The target is peptidyl-prolyl cis-trans isomerase C: MTSVNASHILVKTEKEALDILHQIVAKEITFEDAARKYSFCPSKRQGGSLGNFGKGMMVQEFEEACFSDKNKVGDVVGPIKTQFGFHLIKINSRN

The starting antibody Fv, numbered sequentially along each chain: VH: EVQLLESGGGLVQPGGSLRLSCAASGFTLSNYAMSWVRQAPGKGLEWVSAISGRSGKTYYADSVKGRFTISRDNSKNTLYLQMNSLRAEDTAVYYCVKDLNPLDHWSFDLLSSWGRGTTVTVSS VL: QSVLTQPPSVSEAPGQRVTIACSGSSSYWDDVSVSWYQQLPGKAPTLLIYYNDDRHSGVSDRFSGSKSGTSASLAISGLQSEDEADYYCAALDLSTDEYVFGGGTKVTVL

In silico complex, binder last:
């Protein structure tokens, strides 16, 4: 697999990330609306969309989550810790 | 270590052109959004332009749209600002700036690493 | 057009606390994060605070940020002479895709 299309939500604490994840799983909010509401990243305006990317383009922890065989298209993965905080990641497609 | 070295500033007459360069080292330039920020003598900071990392999408302040073009050469790890139709109000120190967060192509909101600047003087 | 308003100057004695306000004029400022930059005399700016209240690497914990609605604040505690500088708030205006700096605040240590 050479590229991934993903969306993300960036928040400051693991507790915030887990609270948001629980809301998404309970279908109280969509991933995209949660990104618009809670994310610190400017991609929030696009529902958290990062578009397509390959290996070597993202910070290591984020890349590992996106390219792992254990995470499937449609999954919401996380919380994933990076130097910027905690991420929830939705894998939209893989090539 | 991140380093940003601007060059290409100088004295130019109104209506003239200059091309600024910013040689980057210590990181892969195309993974990060990059900005040009300027500061007129005795004045505050003014954002001029940005280019996104992955997509290379470009953004401009209204004051420079149609006159300035941001670009990069990824094989040289170098950022450029082509400045045309220069005006006296373009007189400033121009800073090359790297964004902190590589995660998406519109993340130019965290201006973490700044060059030393290059001076542009537009005067008759 | 988005504008970030800062007081032009603040002054305080060494060891004291100063606060610099940054006010937005647009409803989009409720949804964007604020960064703060320090510019020492004759130097390039440096990033102090991002995402409203996160300190950039190497920044002293004497600097703290906060944001409530369209208003943000930078506080400097234990004021020292080396804190004399210009301070700028900034944010990305998501409606125009322009990065906006405040007008800057000169901090003077008495």

Every structure and binding outcome here is a computed prediction, not a measurement.

## Round 1: heavy 31, light 51 and 92

Introduced together, heavy N31S, light Y51E and light L92F sharply reduce predicted affinity. In the starting design, our first baseline, light Y51 in CDR-L2 lies against target L10 and F40, light L92 rests on target P42, and heavy N31 only grazes the target. The variant has no reliable pose, but a charged glutamate is plausibly a poor substitute for a ring on that hydrophobic patch.

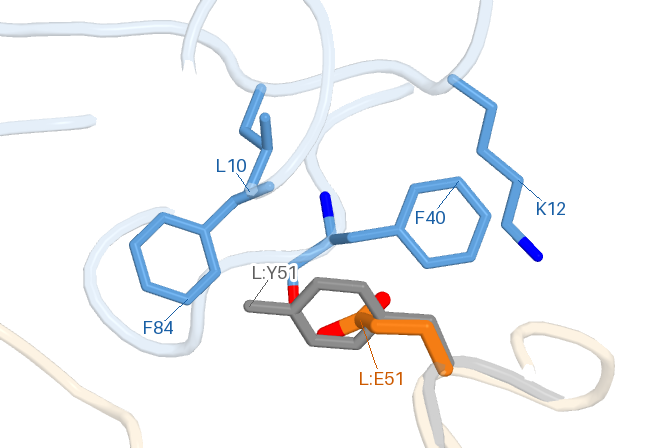
Light Y51E, laid onto the earlier pose near target L10, K12, F40 and F84, with the old side chain gray, the new one orange and target residues blue. Here and below, any dashes link polar atoms that lie close in one sampled model; some don't hold up in repeat predictions, and the text doesn't count them.

## Round 2: heavy 109, light 51 and 53

Carrying heavy D109E, light Y51H and light D53M, the binder is predicted to bind far worse than the baseline. Heavy D109 normally contacts target P42, and light D53 forms a salt bridge with target K12. No dependable pose emerges. Methionine cannot supply that charge and histidine offers less hydrophobic surface than tyrosine, so either could contribute.

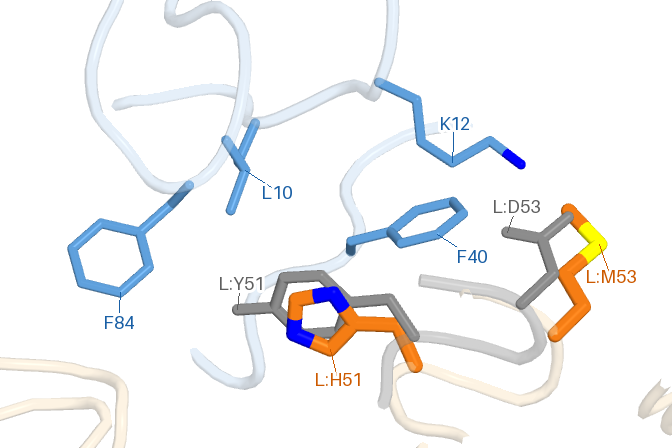
Light Y51H and D53M beside target L10, K12, F40 and F84.

## Round 3: heavy 100, light 94 and 95

After heavy L100F, light L94Y and light S95I, the modelled binder holds the target more loosely than the baseline does. Heavy F100 keeps target F84 and adds Q83. In CDR-L3, light Y94 loses the leucine's contact with target K44 and its backbone hydrogen bond to R45, while position 95 stays marginal. Heavy D104 also loses its hydrogen bond to target S43, so the extra bulk may be displacing useful polar contacts.

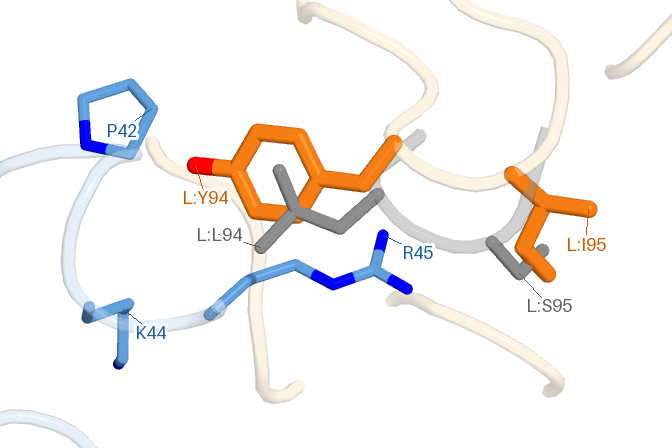
Light L94Y and S95I near target P42, K44 and R45.

## Round 4: heavy 54 and 103

In the heavy R54S and L103I variant, the predicted interaction is strengthened, and this becomes the baseline. In CDR-H2, serine gives up the arginine's hydrogen bond to the target L50 backbone and its contact with M58. In CDR-H3, isoleucine keeps target M58, V59 and F62 and also reaches T82, F84 and H87.

Isoleucine branches closer to the backbone than leucine, which may suit this largely hydrophobic pocket, though the two changes are not tested separately. New hydrogen bonds also join heavy D104 to target H8 and light S33 to the target F40 backbone.

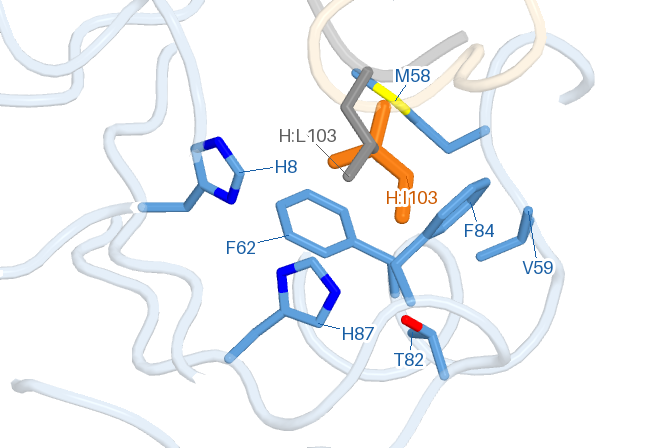
Heavy L103I among target H8, M58, V59, F62, T82, F84 and H87.

## Round 5: light 33, 52 and 92

Light S33R, N52D and L92F are expected to lower affinity. Arginine lies against target F40 but loses the serine's hydrogen bond to it. Light D52 makes no lasting contact, and light F92 sits on target P42 as leucine did. Light Y51 also loses its backbone hydrogen bond to target K12, suggesting that the larger side chains do not repay the lost bonds.

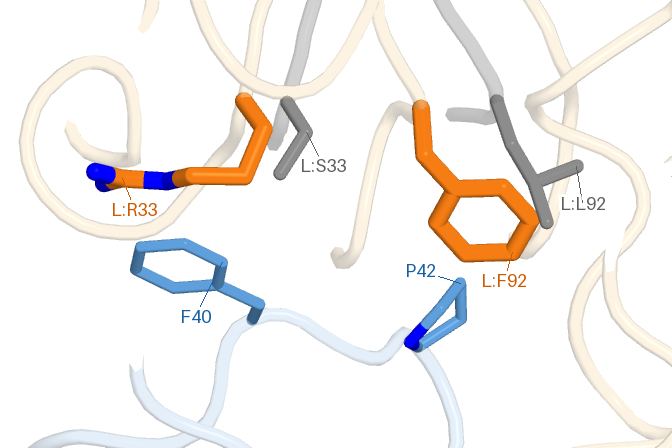
Light S33R and L92F against target F40 and P42.

## Round 6: light 53 and 94

The predicted outcome of light D53R and L94I is a large loss of binding. Arginine replaces the salt bridge to target K12 with a like charge that hardly meets the lysine, a likely cost. Light I94 keeps target R45 but loses P42. The hydrogen bonds from light Y51 to target K12 and from heavy D104 to target H8 disappear too.

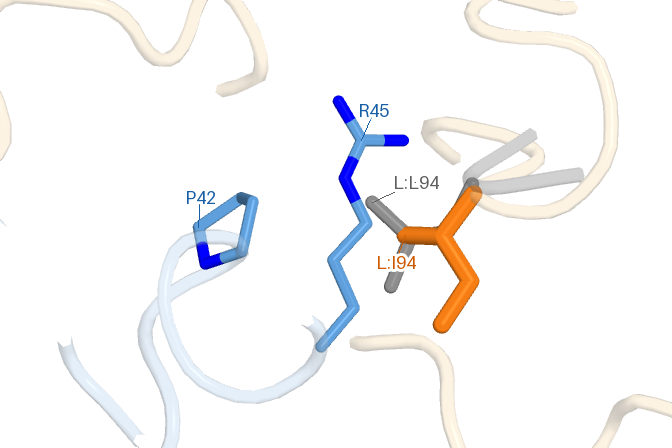
Light L94I beside target P42 and R45.

## Round 7: heavy 103 and 104

Introducing heavy I103L and D104W compromises predicted affinity. The restored leucine retains only target M58 from the pocket. Heavy D104 had been hydrogen bonding to target H8 and to both the side chain and backbone of S43, whereas tryptophan finds no stable contact. A big ring probably cannot settle where the small carboxylate fits, and may pull its neighbor out of place.

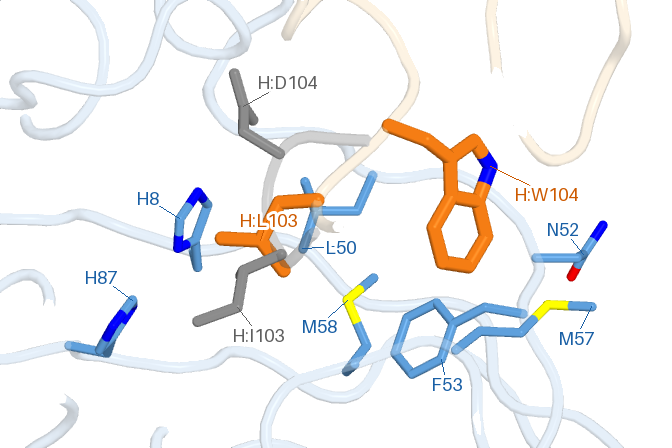
Heavy I103L and D104W with target H8, L50, M57, M58 and H87.

## Round 8: light 51, 54 and 92

With light Y51M, D54E and L92I, the binder is severely impaired in predicted binding. Methionine keeps target L10 and F40 and leans on K12, but misses F84, which the baseline tyrosine reaches. Light E54 preserves the salt bridge to target K12, and light I92 stays on target P42. Heavy D104 loses its bond to target H8, and heavy W106 leaves target P42. These modest shifts do not fully explain so large a drop.

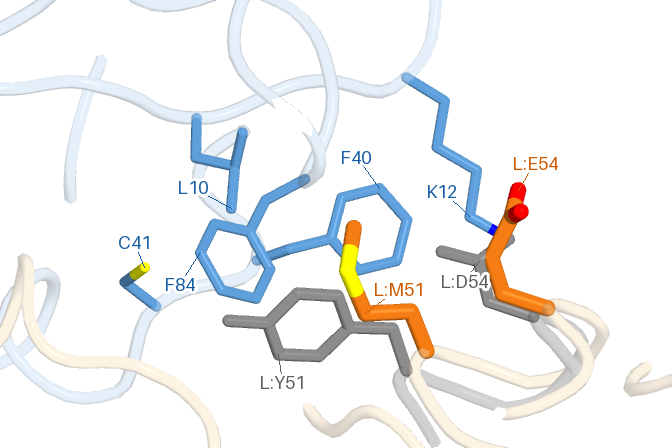
Light Y51M and D54E near target L10, K12, F40 and F84.

## Round 9: heavy 102 and light 51

After heavy P102V and light Y51V, the predicted hold is far looser than the baseline's. The proline lies on target V59 and F84, and the tyrosine reaches F84 as well. With no trustworthy pose, the cause is a guess: valine may loosen the CDR-H3 turn at one position and be too short to cover the patch at the other.

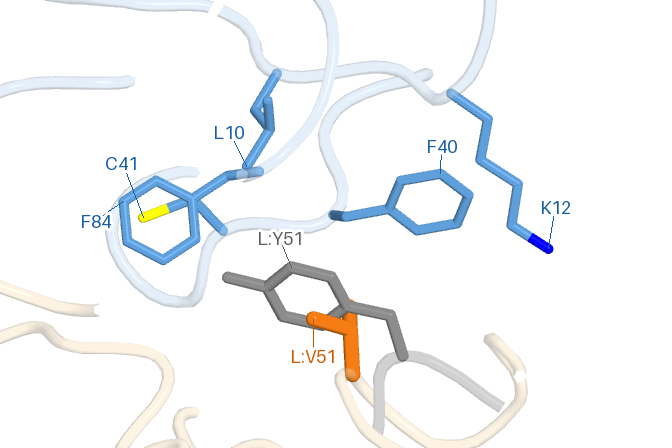
Light Y51V beside target L10, K12, F40 and F84.

## Round 10: heavy 106 and light 94

The heavy W106Y and light L94F variant has a stronger modelled interaction and takes over as the baseline. Tryptophan had covered target P42, S43 and Q46 and bonded to the S49 backbone, while tyrosine only skims S49. Light F94 keeps target P42 and R45 and adds K44. Heavy H105 now rests on target L50, although light S33 loses its hydrogen bond. The tryptophan's many contacts appear dispensable, and removing its bulk may let the neighboring histidine settle.

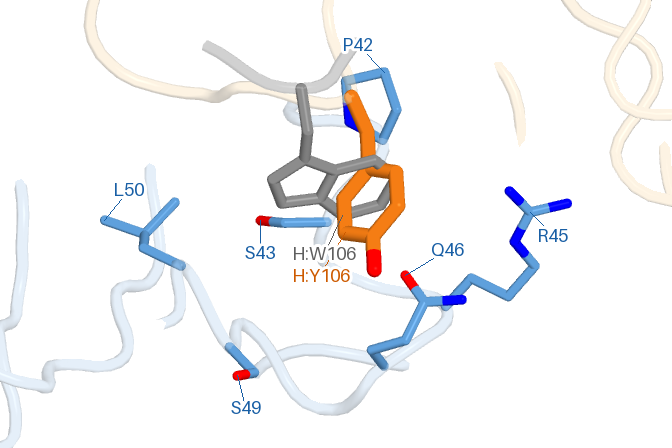
Heavy W106Y near target P42, S43, Q46, S49 and L50.

## Round 11: light 54 and 94

Light D54S and F94D are expected to cut affinity sharply. Light S54 cannot keep the salt bridge to target K12. Light D94 gains one with target R45, but gives up P42, K44 and the backbone hydrogen bond to R45. The new ion pair seems not to make up for those losses.

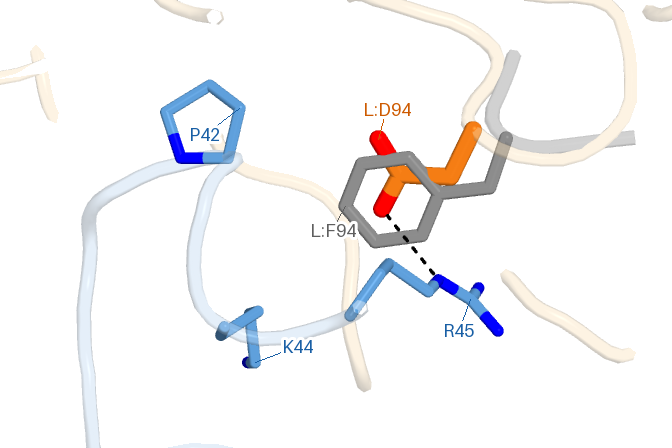
Light F94D next to target P42, K44 and R45.

## Round 12: heavy 105, light 54 and 94

The computed result of heavy H105I, light D54E and light F94H is a major loss of binding. Isoleucine still contacts target L50, but its side chain cannot reproduce the histidine's hydrogen bond to that backbone. Light E54 touches target K12 without a salt bridge this time, and light H94 keeps target P42 and R45 but loses K44. The missing polar links are plausible causes.

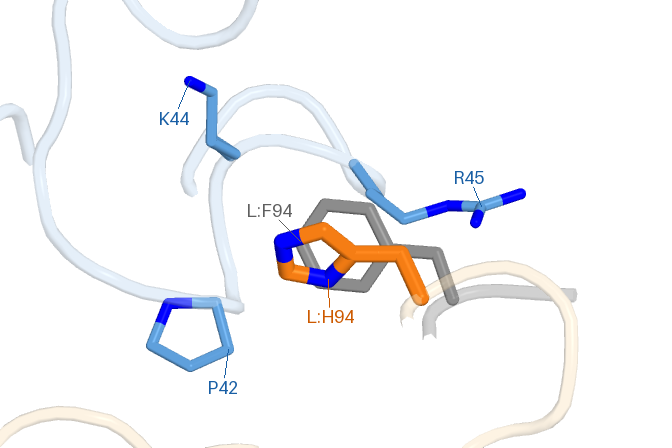
Light F94H alongside target P42, K44 and R45.

## Round 13: heavy 102 and 104

Introduced into the binder, heavy P102Q and D104F give a lower predicted affinity. Glutamine leaves target F84, contacts M58 and bonds to the V59 backbone. Phenylalanine lies against target H8, C41 and L50 but makes none of the aspartate's hydrogen bonds. Between them, heavy I103 loses target F84 and H87. As in round 7, a ring at heavy 104 comes with a poorer pocket fit next door.

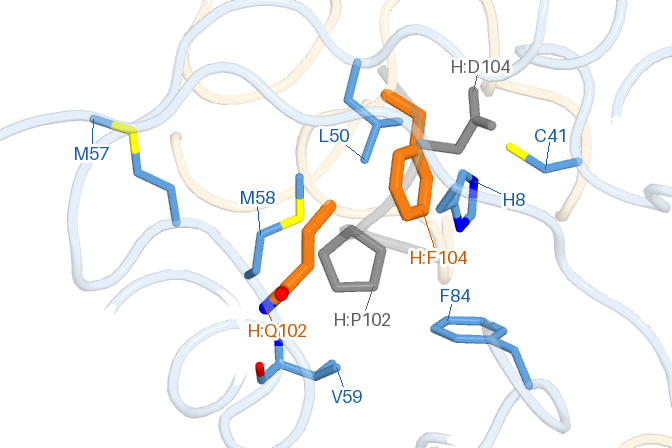
Heavy D104F and P102Q among target H8, C41, L50, M58, V59 and F84.

## Round 14: light 33 and 51

Carrying light S33W and Y51F, the binder falls far below the baseline in predicted binding. Tryptophan rests on target F40 and bonds to its backbone, and phenylalanine keeps the tyrosine's contacts. Only the backbone hydrogen bond from light D31 to target K44 goes. The contacts do not explain this result, so neither the added bulk nor the missing hydroxyl can be singled out.

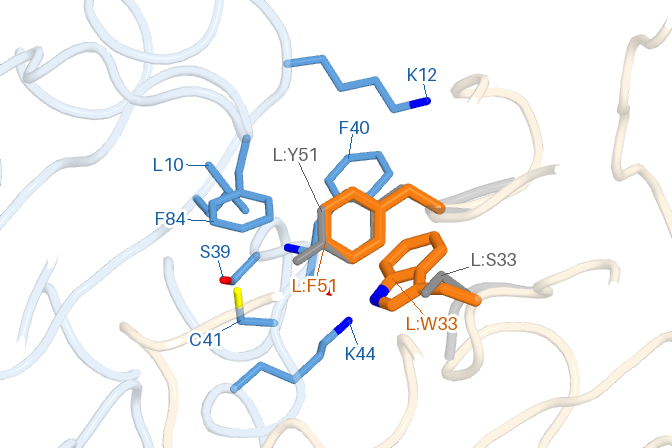
Light Y51F and S33W near target L10, K12, F40, K44 and F84.

## Round 15: heavy 54 and 106, light 94

After heavy S54G, heavy Y106L and light F94S, the binder is predicted to hold on more tightly, making it the new baseline. Heavy 54 remains marginal, while heavy L106 now sits on target L50, a natural hydrophobic pairing. Light S94 gives up the ring's packing and the backbone bond to target R45, and light D31 loses its bond to target K44.

Meanwhile, heavy H105 adds target M57 and light S33 regains its bond to the target F40 backbone. All three side chains shrink, which may let the central loops seat better.

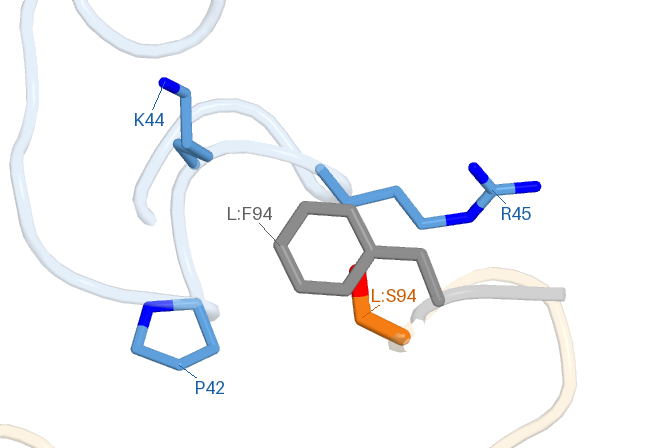
Light F94S near target P42, K44 and R45.

## Round 16: heavy 106, light 51 and 52

In the variant with heavy L106Y, light Y51R and light N52F, the predicted interaction is greatly weakened. No credible pose is found. Heavy Y106 was tolerated earlier and light N52 only brushes target F40, so suspicion falls on arginine, which would bring positive charge to the hydrophobic patch beside target K12. The added ring at light 52 could also crowd the site.

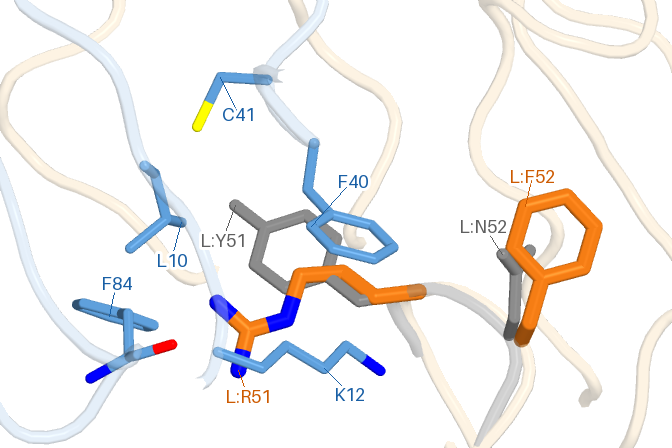
Light Y51R and N52F, laid onto the earlier pose beside target L10, K12, F40 and F84.

## Round 17: heavy 100 and 105

Heavy L100F and H105R are expected to lower affinity drastically. In the baseline, the leucine contacts target F84, and the histidine lies on target L50 and M57 while bonding to the L50 backbone. The variant's pose is unreliable. Since heavy F100 still docked in round 3, the long, charged arginine is the likelier misfit.

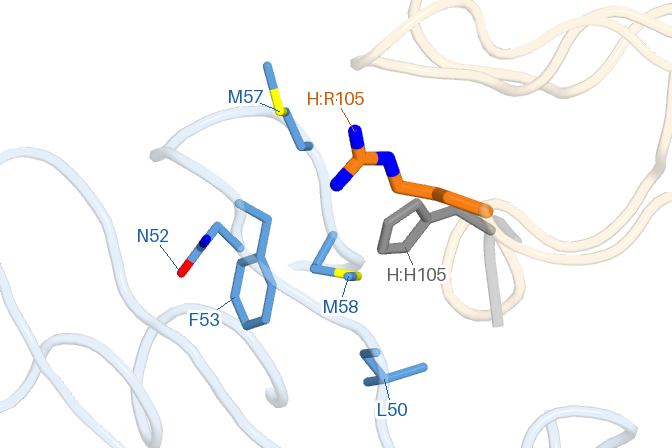
Heavy H105R near target L50, M57 and M58.

## Round 18: heavy 105 and light 31

The modelled outcome of heavy H105N and light D31S is a steep loss of binding. Asparagine loses target L50 entirely and scarcely reaches M57, and heavy D104 loses its bond to target H8. Light S31 gains a backbone hydrogen bond to target K44. Polarity alone seems insufficient at heavy 105, where histidine supplies both a donor and a flat packing surface.

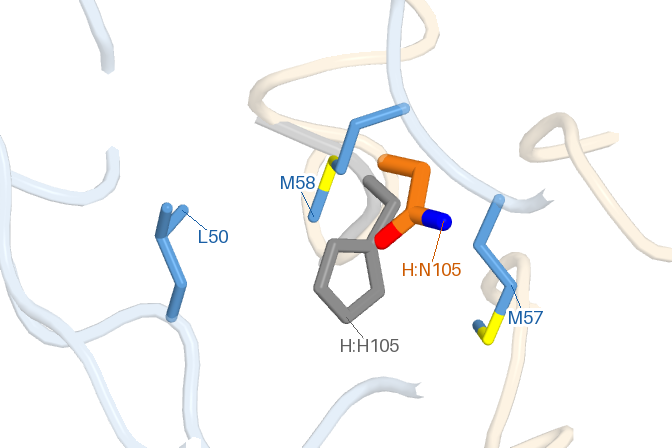
Heavy H105N beside target L50, M57 and M58.

## What the predictions favor

The best design comes from round 15 and carries heavy R54G, L103I and W106L with light L94S. It has a confidently modelled interface and is predicted to bind far better than the start: VH: EVQLLESGGGLVQPGGSLRLSCAASGFTLSNYAMSWVRQAPGKGLEWVSAISGGSGKTYYADSVKGRFTISRDNSKNTLYLQMNSLRAEDTAVYYCVKDLNPIDHLSFDLLSSWGRGTTVTVSS VL: QSVLTQPPSVSEAPGQRVTIACSGSSSYWDDVSVSWYQQLPGKAPTLLIYYNDDRHSGVSDRFSGSKSGTSASLAISGLQSEDEADYYCAALDSSTDEYVFGGGTKVTVL

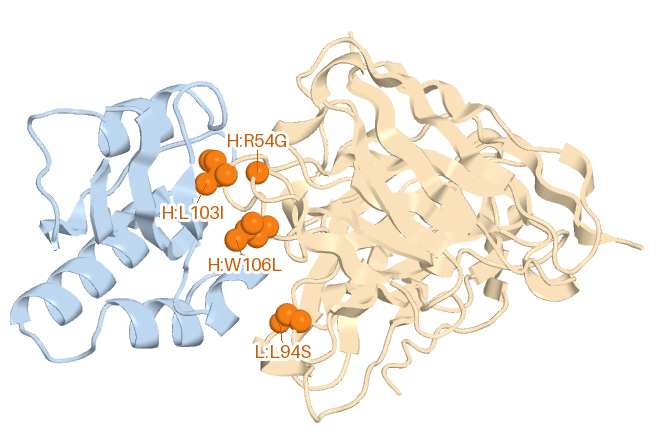
The final complex, target pale blue and binder pale orange, with side chains that differ from the start as orange spheres.

Every round combines changes, so preferences at single positions are inferences. In CDR-H3, the predictions favor heavy L100, N101 and P102 against target F84, and isoleucine at heavy 103 in the pocket lined by target M58, V59, F62, T82, F84 and H87. They favor aspartate at heavy 104 for target H8 and S43, then histidine at 105 and leucine at 106 against target L50.

On the light chain, they favor Y51 over target L10, F40 and F84, aspartates at 53 and 54 for target K12, a small S33 bonding to the target F40 backbone, and L92 on target P42. Heavy 54 and light 94 can be small and make little contact.

Avoid rings at heavy 104, loss of negative charge near target K12, and replacing light Y51 or heavy H105: every variant that does one of these is predicted to bind worse.